Biochemist: The surface this antibody Fv covers is a mostly helical patch, rich in tyrosines and glutamates, on Mediator of RNA polymerase II transcription subunit 31 from Kluyveromyces lactis.

The target is: MSQQASTELTIEEGELPTRFEIELEFVQSLANIPYVTYLLTQLQLWQDPKFKRYLKYLEYWHEPEYAQCIVYPNSLFVLKLLNTLFEGSTVNENGVLEGCEHVPRILQTQGTQWMNEMVERWRE

The starting design is: VH: QVQLVQSGAEVKKPGASVKVSCKAFGYIFGHDTFHWVRQAPGQGLEWVGWILRYNGITNYAQKFQGRVTMTRDTSISTAYMELSRLRSDDTAVYYCARKFIPFFSGLYEEYWGQGTMVTVSS VL: DIQMTQSPSSVSASVGDRVTIACRASQSISNRLNWYQQRPGKAPQLLIYAASNLYSGVPSRFSGSGSGTDFTLTINSLQPEDFATYYCQQRYTAPFTFGGGTKLEIK

Predicted structure:
């Protein structure tokens, strides 16, 4: 069934990921806090208005039809956390976000702590 | 503009099957889920199930489990609902609804077909 | 299954009135509630999604509020075209159940 993605691409059917697969892979990667921290700091996405809009767009993964495809439920928690942290930020005259300088540090500390707490609850 | 067109009305006898089609028109670059909802004459709306266009994963209301099959043909942007072992209380208008999320858009789009009357009578 | 209870089942009102329709879920559904309008002989049309978000193209006289188990649809300054049946639907977990409907009669 996942092979349906290849029919949307004309040059290399089955070898190129669909947009759905790309977005699913990315959303699930959000459970990896060190990886997300790397994206924010090394690629400077913490101040990128396009990245903010992209994270907001990905909120559709919370809808039941799409959430059922998520293997790592912590991914959706981190997605919501990031969107919350970017809330209230604005684009300045240089085209970058202001008011979100704290995002990478908070994600590193709070995100890791919350994920650890969730893991402990699942173990009971 | 017409966005979803459903197949025409059907008259069936008890025990038969019916397959309703729902063809989507227009912009296709986004995520689609097709929902099926029915409405018996003079009654309210009843959710039947969904199918996710990308991978064909379905979710059916329990009362239809074992009698309903939802499929899709991505090459012609068409969703199908087949209901088997029809009974007189399956008489209803069957609607498809397309939940569409354009790529990179924050916009939620929802379109409904015109409905397909299915009448089950001896 | 989550049961959705609408009240009232019908209401008669005049053009220009404010009408409020209630919907109660049998368990918390967060804000995962849609409101639909269905005119006689037509398919339902989405009015409000996620409890309070106005769907594109819907007049601003429609508004939604609530979270958890209690939700309302409000129509300010009722218009003749608002004669219809209104349904709530929870989108929290499948099956996506509807309320029983509220028939709005104008006059």
């Amino acid at each position: 069934m996942s092979q349906q993605a290849s029919t949307e691409l004309t040059i290399e059917e089955g070898e190129l990921p669909t947009r759905f697969e790309i977005e699913l892979e990315f959303v699930q990667s959000l459970a990896n806090i060190p990886y997300v921290t790397y994206l924010l700091t090394q690629l400077q996405l913490w101040q990128d208005p396009k990245f903010k809009r992209y994270l907001k767009y990905l909120e559709y993964w919370h809808e039941p039809e799409y959430a059922q495809c998520i293997v790592y439920p912590n991914s959706l928690f981190v997605l919501k956390l990031l969107n919350t942290l970017f809330e209230g930020s604005t684009v300045n005259e240089n085209g970058v976000l202001e008011g979100c300088e704290h995002v990478p540090r908070i994600l590193q500390t709070q995100g890791t702590q919350w994920m650890n707490e969730m893991v402990e609850r699942w173990r009971e | 503009q017409v966005q979803l067109v459903q197949s025409g009305a059907e008259v069936k006898k008890p025990g038969a099957s019916v397959k309703v089609s729902c063809k989507a028109f227009g912009y296709i670059f986004g995520h689609d889920t097709f929902h099926w909802v029915r409405q018996a004459p003079g009654q309210g709306l009843e959710w039947v199930g969904w199918i996710l266009r990308y991978n064909g994963i379905t979710n059916y209301a329990q009362k239809f489990q074992g009698r309903v099959t939802m499929t899709r043909d991505t090459s012609i942007s068409t969703a199908y609902m087949e209901l088997s072992r029809l009974r007189s209380d399956d008489t209803a208008v069957y609607y498809c609804a397309r939940k569409f999320i354009p790529f990179f858009s924050g916009l939620y789009e929802e379109y409904w077909g015109q409905g397909t009357m299915v009448t089950v009578s001896s | 299954d989550i049961q959705m209870t609408q009240s009232p089942s019908s209401v008669s009102a005049s053009v220009g009135d404010r009408v409020t329709i209630a919907c109660r879920a049998s368990q918390s559904i967060s804000n995962r509630l849609n409101w639909y309008q269905q005119r006689p002989g037509k398919a339902p049309q989405l009015l409000i999604y996620a409890a309070s978000n106005l769907y594109s193209g819907v007049p601003s006289r429609f508004s939604g509020s609530g979270s958890g188990t209690d939700f309302t649809l409000t129509i300010n300054s009722l218009q003749p075209e608002d004669f219809a049946t209104y349904y709530c639907q929870q989108r929290y977990t499948a099956p996506f159940t509807f309320g029983g409907g509220t028939k709005l009669e104008i006059k």

Numbering runs sequentially along each chain. How do the two meet?

Structural biologist: The heavy loops cover target R19, F20, Y60 and Y66, while basic residues from both binder chains pair with target E63 and E65. All structures and outcomes here are computed, and would need confirming by experiment.

Biochemist: What is the expected outcome of heavy Y54S?

Structural biologist: Probably improved binding. In CDR-H2, the tyrosine lies against target T18, F20 and E21 and hydrogen-bonds to E21. Serine keeps only F20, which heavy N55 now also touches, and light R91 loses its salt bridge to target E65. These contacts don't explain the gain, but the mutation carries forward.

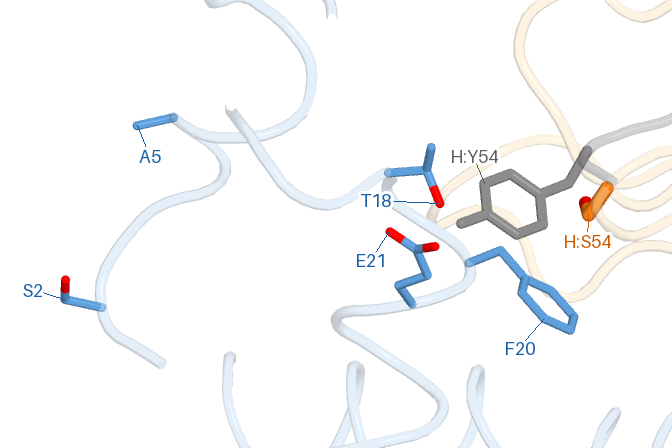
Heavy Y54S near target T18, F20 and E21, with the old side chain gray, the new one orange and target residues blue. Each close-up shows one of several predicted models, with close polar atoms joined by dashes; some don't hold up in repeat predictions, and the text doesn't count them.

Biochemist: How does heavy H31I compare with the best design so far?

Structural biologist: Binding is likely far weaker. This CDR-H1 histidine hydrogen-bonds to target E23, Y57 and Y60. Isoleucine's side chain cannot, which may be why the variant has no reliable placement on the target. Histidine stays.

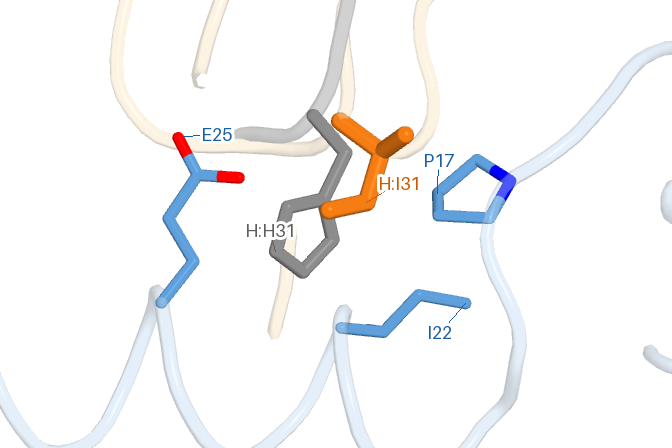
Heavy H31I near target P17, I22 and E25, with the old binder laid onto the new pose.

Biochemist: Do heavy F29S, heavy F103Y and light A94P together improve affinity?

Structural biologist: Yes, predicted affinity improves, and all three are kept. Heavy 103 in CDR-H3 rests against target R19 with either ring, and the other two positions make no steady contact before or after. Among shifts elsewhere, light R91 regains its bridge to target E65 and light R32 bonds to the target H62 backbone. No single mutation can take the credit.

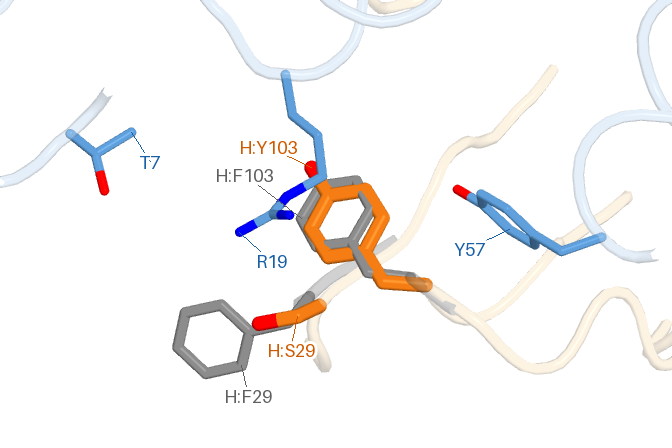
Heavy F103Y and F29S with target T7, R19 and Y57.

Biochemist: Heavy N55V: keep or toss?

Structural biologist: Toss; modelled binding worsens slightly. Both side chains touch target F20 from CDR-H2, so a more hydrophobic one apparently adds nothing. Nearby, heavy W50 loses contact with target Q68, but the cause of the dip is unclear.

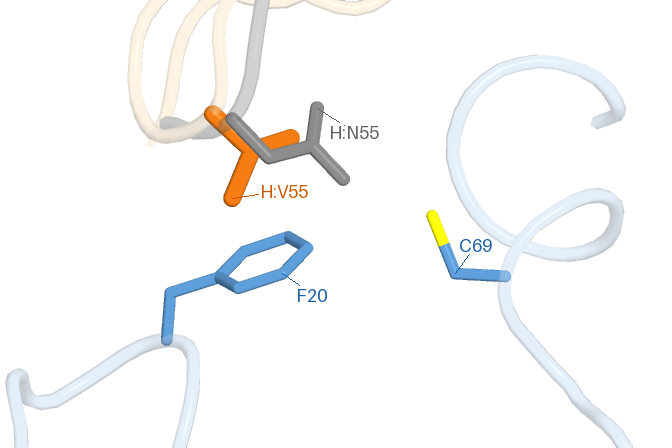
Heavy N55V with target F20 and C69.

Biochemist: Is heavy H31T likely to reinforce the interaction?

Structural biologist: No, it likely undermines it, so it is dropped. Threonine still fits against target F20, Y60 and Y66 and hydrogen-bonds to Y60, but the bonds to E23 and Y57 disappear. In this pose, one short hydroxyl-bearing side chain seems unable to replace histidine's two ring nitrogens.

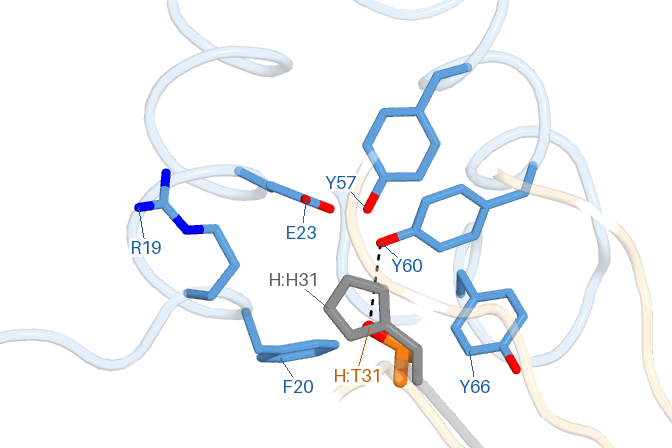
Heavy H31T with target F20, E23, Y57, Y60 and Y66.

Biochemist: What should we expect from heavy N55Q?

Structural biologist: Probably unchanged binding, so asparagine stays. The longer amide still meets target F20. Heavy W50 again lets go of target Q68, suggesting that this loss alone doesn't account for valine's result.

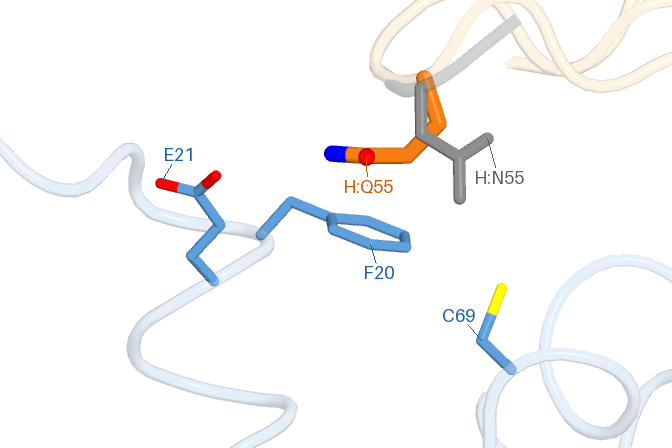
Heavy N55Q with target F20, E21 and C69.

Biochemist: How do heavy T33V, S54H and Y103E together compare with the best design so far?

Structural biologist: Binding is likely comparable, and none is adopted. Valine adds target Y66 to its contact with E65, and histidine reaches target E21 as well as F20. Glutamate still touches target R19 but brings its negative charge near E23, while heavy H31 loses its bond to target Y57. Gains and costs may cancel.

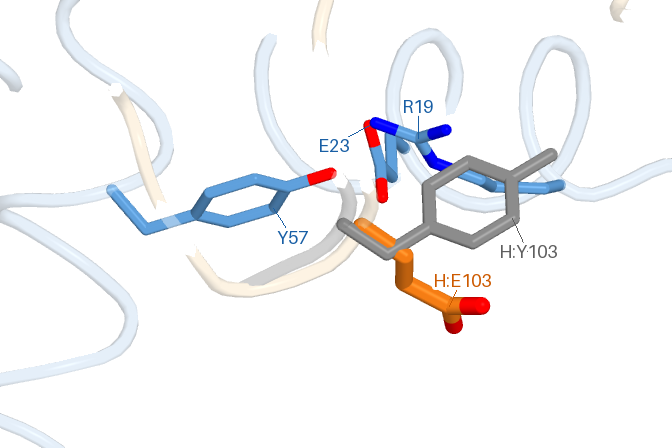
Heavy Y103E with target R19, E23 and Y57.

Biochemist: Does affinity improve with heavy G30S, H31T and F104G?

Structural biologist: Yes, it is predicted to, and all three carry forward. The pose shifts. Where glycine had no steady contact, heavy S30 touches target T18 and hydrogen-bonds to the F20 backbone and, through its own backbone, to E13. Heavy T31 trades histidine's contacts for packing against target R19 and a backbone bond to Y66. Heavy 104 only grazes the target either way. Heavy R53 also gains a salt bridge to target E13, and the heavy I101 backbone bonds to target R19. Threonine alone was harmful, so its effect seems to depend on its neighbours and the pose.

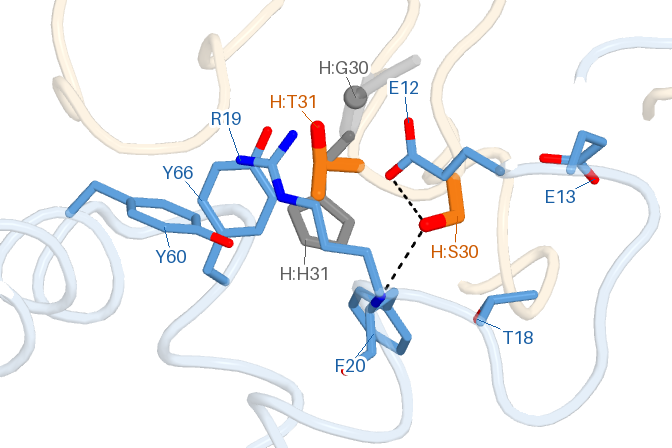
Heavy H31T and G30S with target E13, T18, R19, F20 and Y66, the old binder laid onto the new pose.

Biochemist: Keep or toss heavy G104L?

Structural biologist: Keep; computed binding improves slightly. Glycine merely brushes target Y57, whereas leucine reaches from CDR-H3 to lie against target Y54 and Y57. Covering those rings with a hydrophobic side chain plausibly supplies the gain.

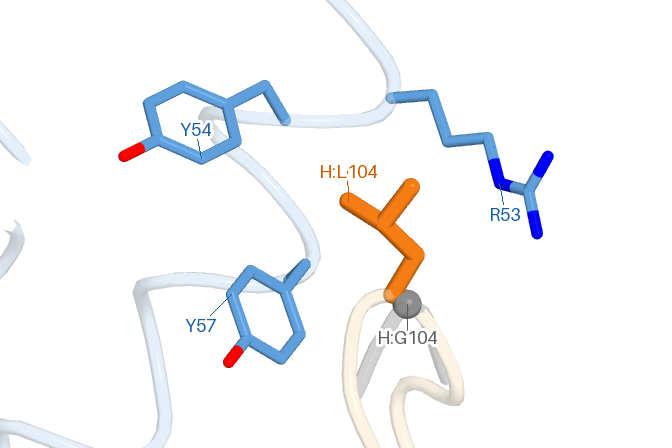
Heavy G104L with target R53, Y54 and Y57.

Biochemist: Is light R32Y likely to strengthen the interaction?

Structural biologist: No, it likely leaves it as is, and arginine stays. This CDR-L1 arginine hydrogen-bonds to the target H62 backbone, while tyrosine hardly reaches that residue. Either the bond matters little or new heavy-chain contacts near the target's N-terminus compensate.

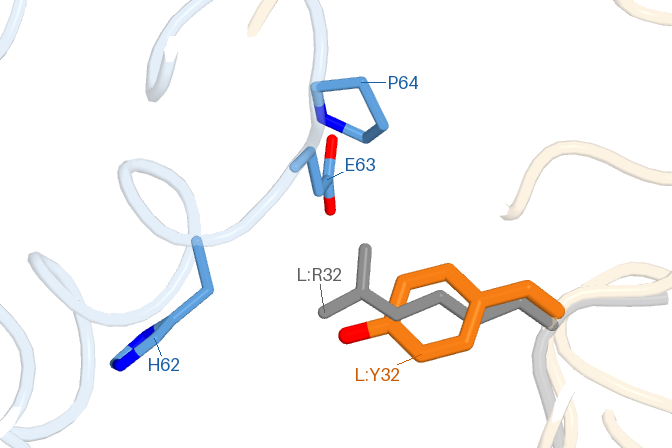
Light R32Y with target H62, E63 and P64.

Biochemist: What is the expected effect of heavy S29K?

Structural biologist: Probably diminished binding, so serine remains. In CDR-H1, it now hydrogen-bonds to target R19. Lysine instead forms a salt bridge with target E8 and a bond to T10, while heavy T31 and I101 both lose their packing against target Y66. The new charge pair may draw the loop away from more valuable contacts.

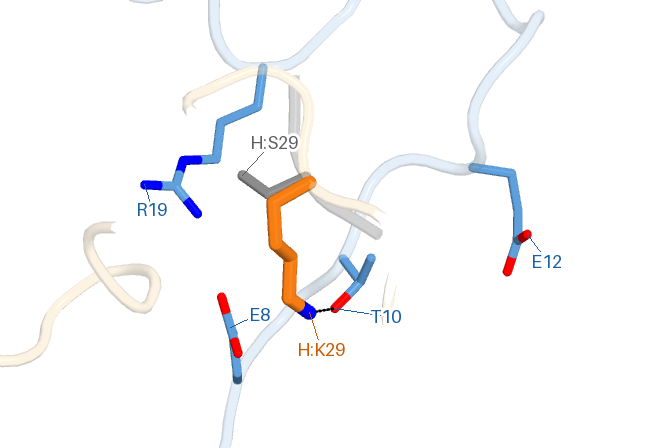
Heavy S29K with target E8, T10, E12 and R19.

Biochemist: Where does a variant with heavy H35R, heavy I101W and light F96L stand against the best design so far?

Structural biologist: Its binding is likely far worse, and it is discarded. Beforehand, heavy H35 hydrogen-bonds to target E65, light F96 lies against target P64 and E65, and heavy I101 nestles against target Y60 and Y66. Afterwards, no dependable pose emerges. Two larger side chains may crowd the interface, but this variant cannot apportion the blame.

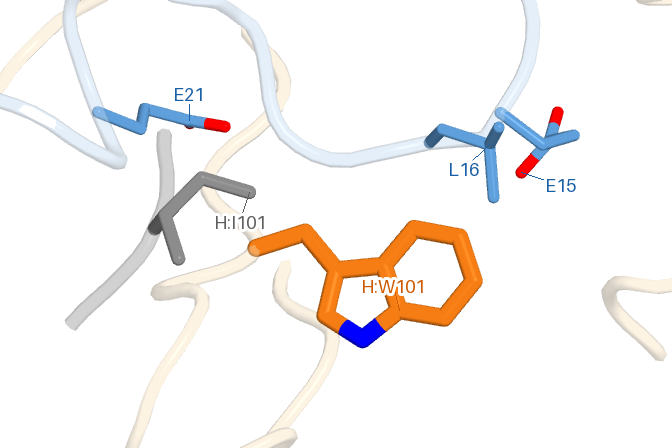
Heavy I101W near target E15, L16 and E21, with the old binder laid onto the new pose.

Biochemist: Does heavy I101W alone improve affinity?

Structural biologist: No, predicted affinity drops sharply, so isoleucine stays. Tryptophan keeps this CDR-H3 position's contacts and adds target E63. However, heavy T31 loses its packing and heavy T33 its hydrogen bond with target Y66, and heavy W50 comes off target P64. The bulky ring probably disturbs the surrounding fit, and could explain much of the previous result.

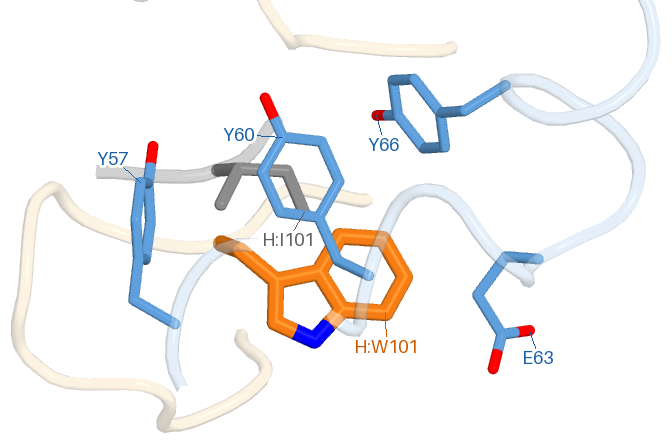
Heavy I101W with target Y57, Y60, E63 and Y66.

Biochemist: Heavy F34Y, heavy L104G and light R32Y: keep or toss?

Structural biologist: Toss; binding is expected to worsen. Glycine gives up leucine's hold on target Y54 and Y57, light Y32 loses the bond to target H62, and heavy 34 has no steady contact either way. Heavy S29 also loses its bond to target R19. The single variants suggest that removing leucine contributes, though heavy F34Y is untested alone.

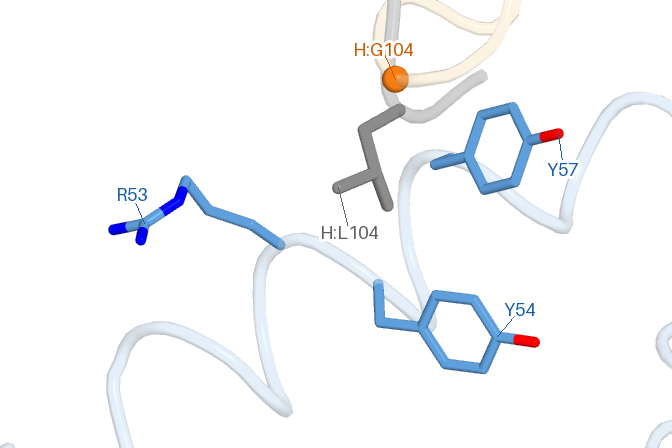
Heavy L104G with target R53, Y54 and Y57.

Biochemist: Is the interaction likely to be reinforced by heavy L107G?

Structural biologist: Yes, likely a little, and the mutation is kept. Neither residue at this CDR-H3 position steadily touches the target, but heavy L104 now also reaches target R53. Glycine may let the loop settle more closely.

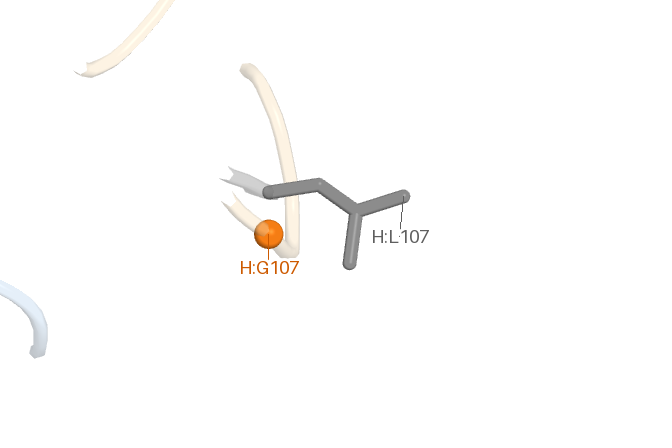
Heavy L107G, with no target residue close enough to be drawn.

Biochemist: Which design comes out best overall?

Structural biologist: That variant, which is predicted to bind far better than the start, with a confidently modelled interface. It carries heavy F29S, G30S, H31T, Y54S, F103Y, F104L and L107G, plus light A94P.

Its sequence is: VH: QVQLVQSGAEVKKPGASVKVSCKAFGYISSTDTFHWVRQAPGQGLEWVGWILRSNGITNYAQKFQGRVTMTRDTSISTAYMELSRLRSDDTAVYYCARKFIPYLSGGYEEYWGQGTMVTVSS VL: DIQMTQSPSSVSASVGDRVTIACRASQSISNRLNWYQQRPGKAPQLLIYAASNLYSGVPSRFSGSGSGTDFTLTINSLQPEDFATYYCQQRYTPPFTFGGGTKLEIK

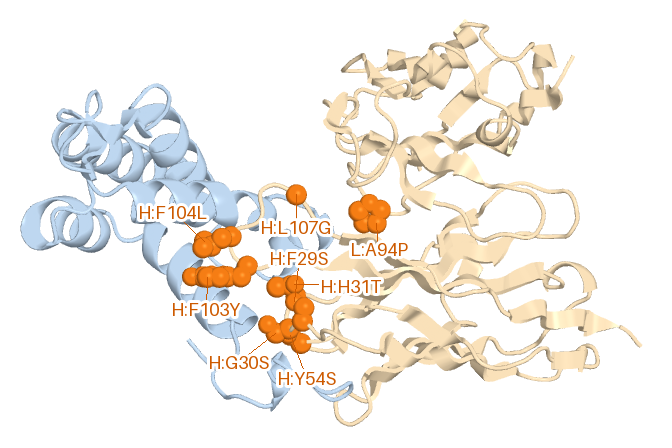
The final complex, with the target pale blue, the binder pale orange and side chains that differ from the start as orange spheres.

Biochemist: So what does this target want from a binder?

Structural biologist: The predictions favor moderately sized hydrophobic side chains against its tyrosines: heavy I101 on target Y57, Y60 and Y66, and heavy L104 on target Y54 and Y57, with glycine at heavy 107. In the final pose, they favor small polar residues at heavy 29 to 31, hydrogen-bonding to target E12, R19, F20 and Y66. Beside target F20, serine suffices at heavy 54.

The favored design also keeps positive charge at the acidic patch, with heavy K99 bridging target E63 and E65 and light R91 bridging E65. Heavy H35, heavy W50 and light F96 surround that glutamate, though none of these five is varied alone.

The predictions argue against tryptophan at heavy 101, lysine at heavy 29 and, mildly, valine at heavy 55. They also disfavor swapping heavy H31 alone for isoleucine or threonine. Added contacts seem a poor trade when they loosen the fit around target Y66.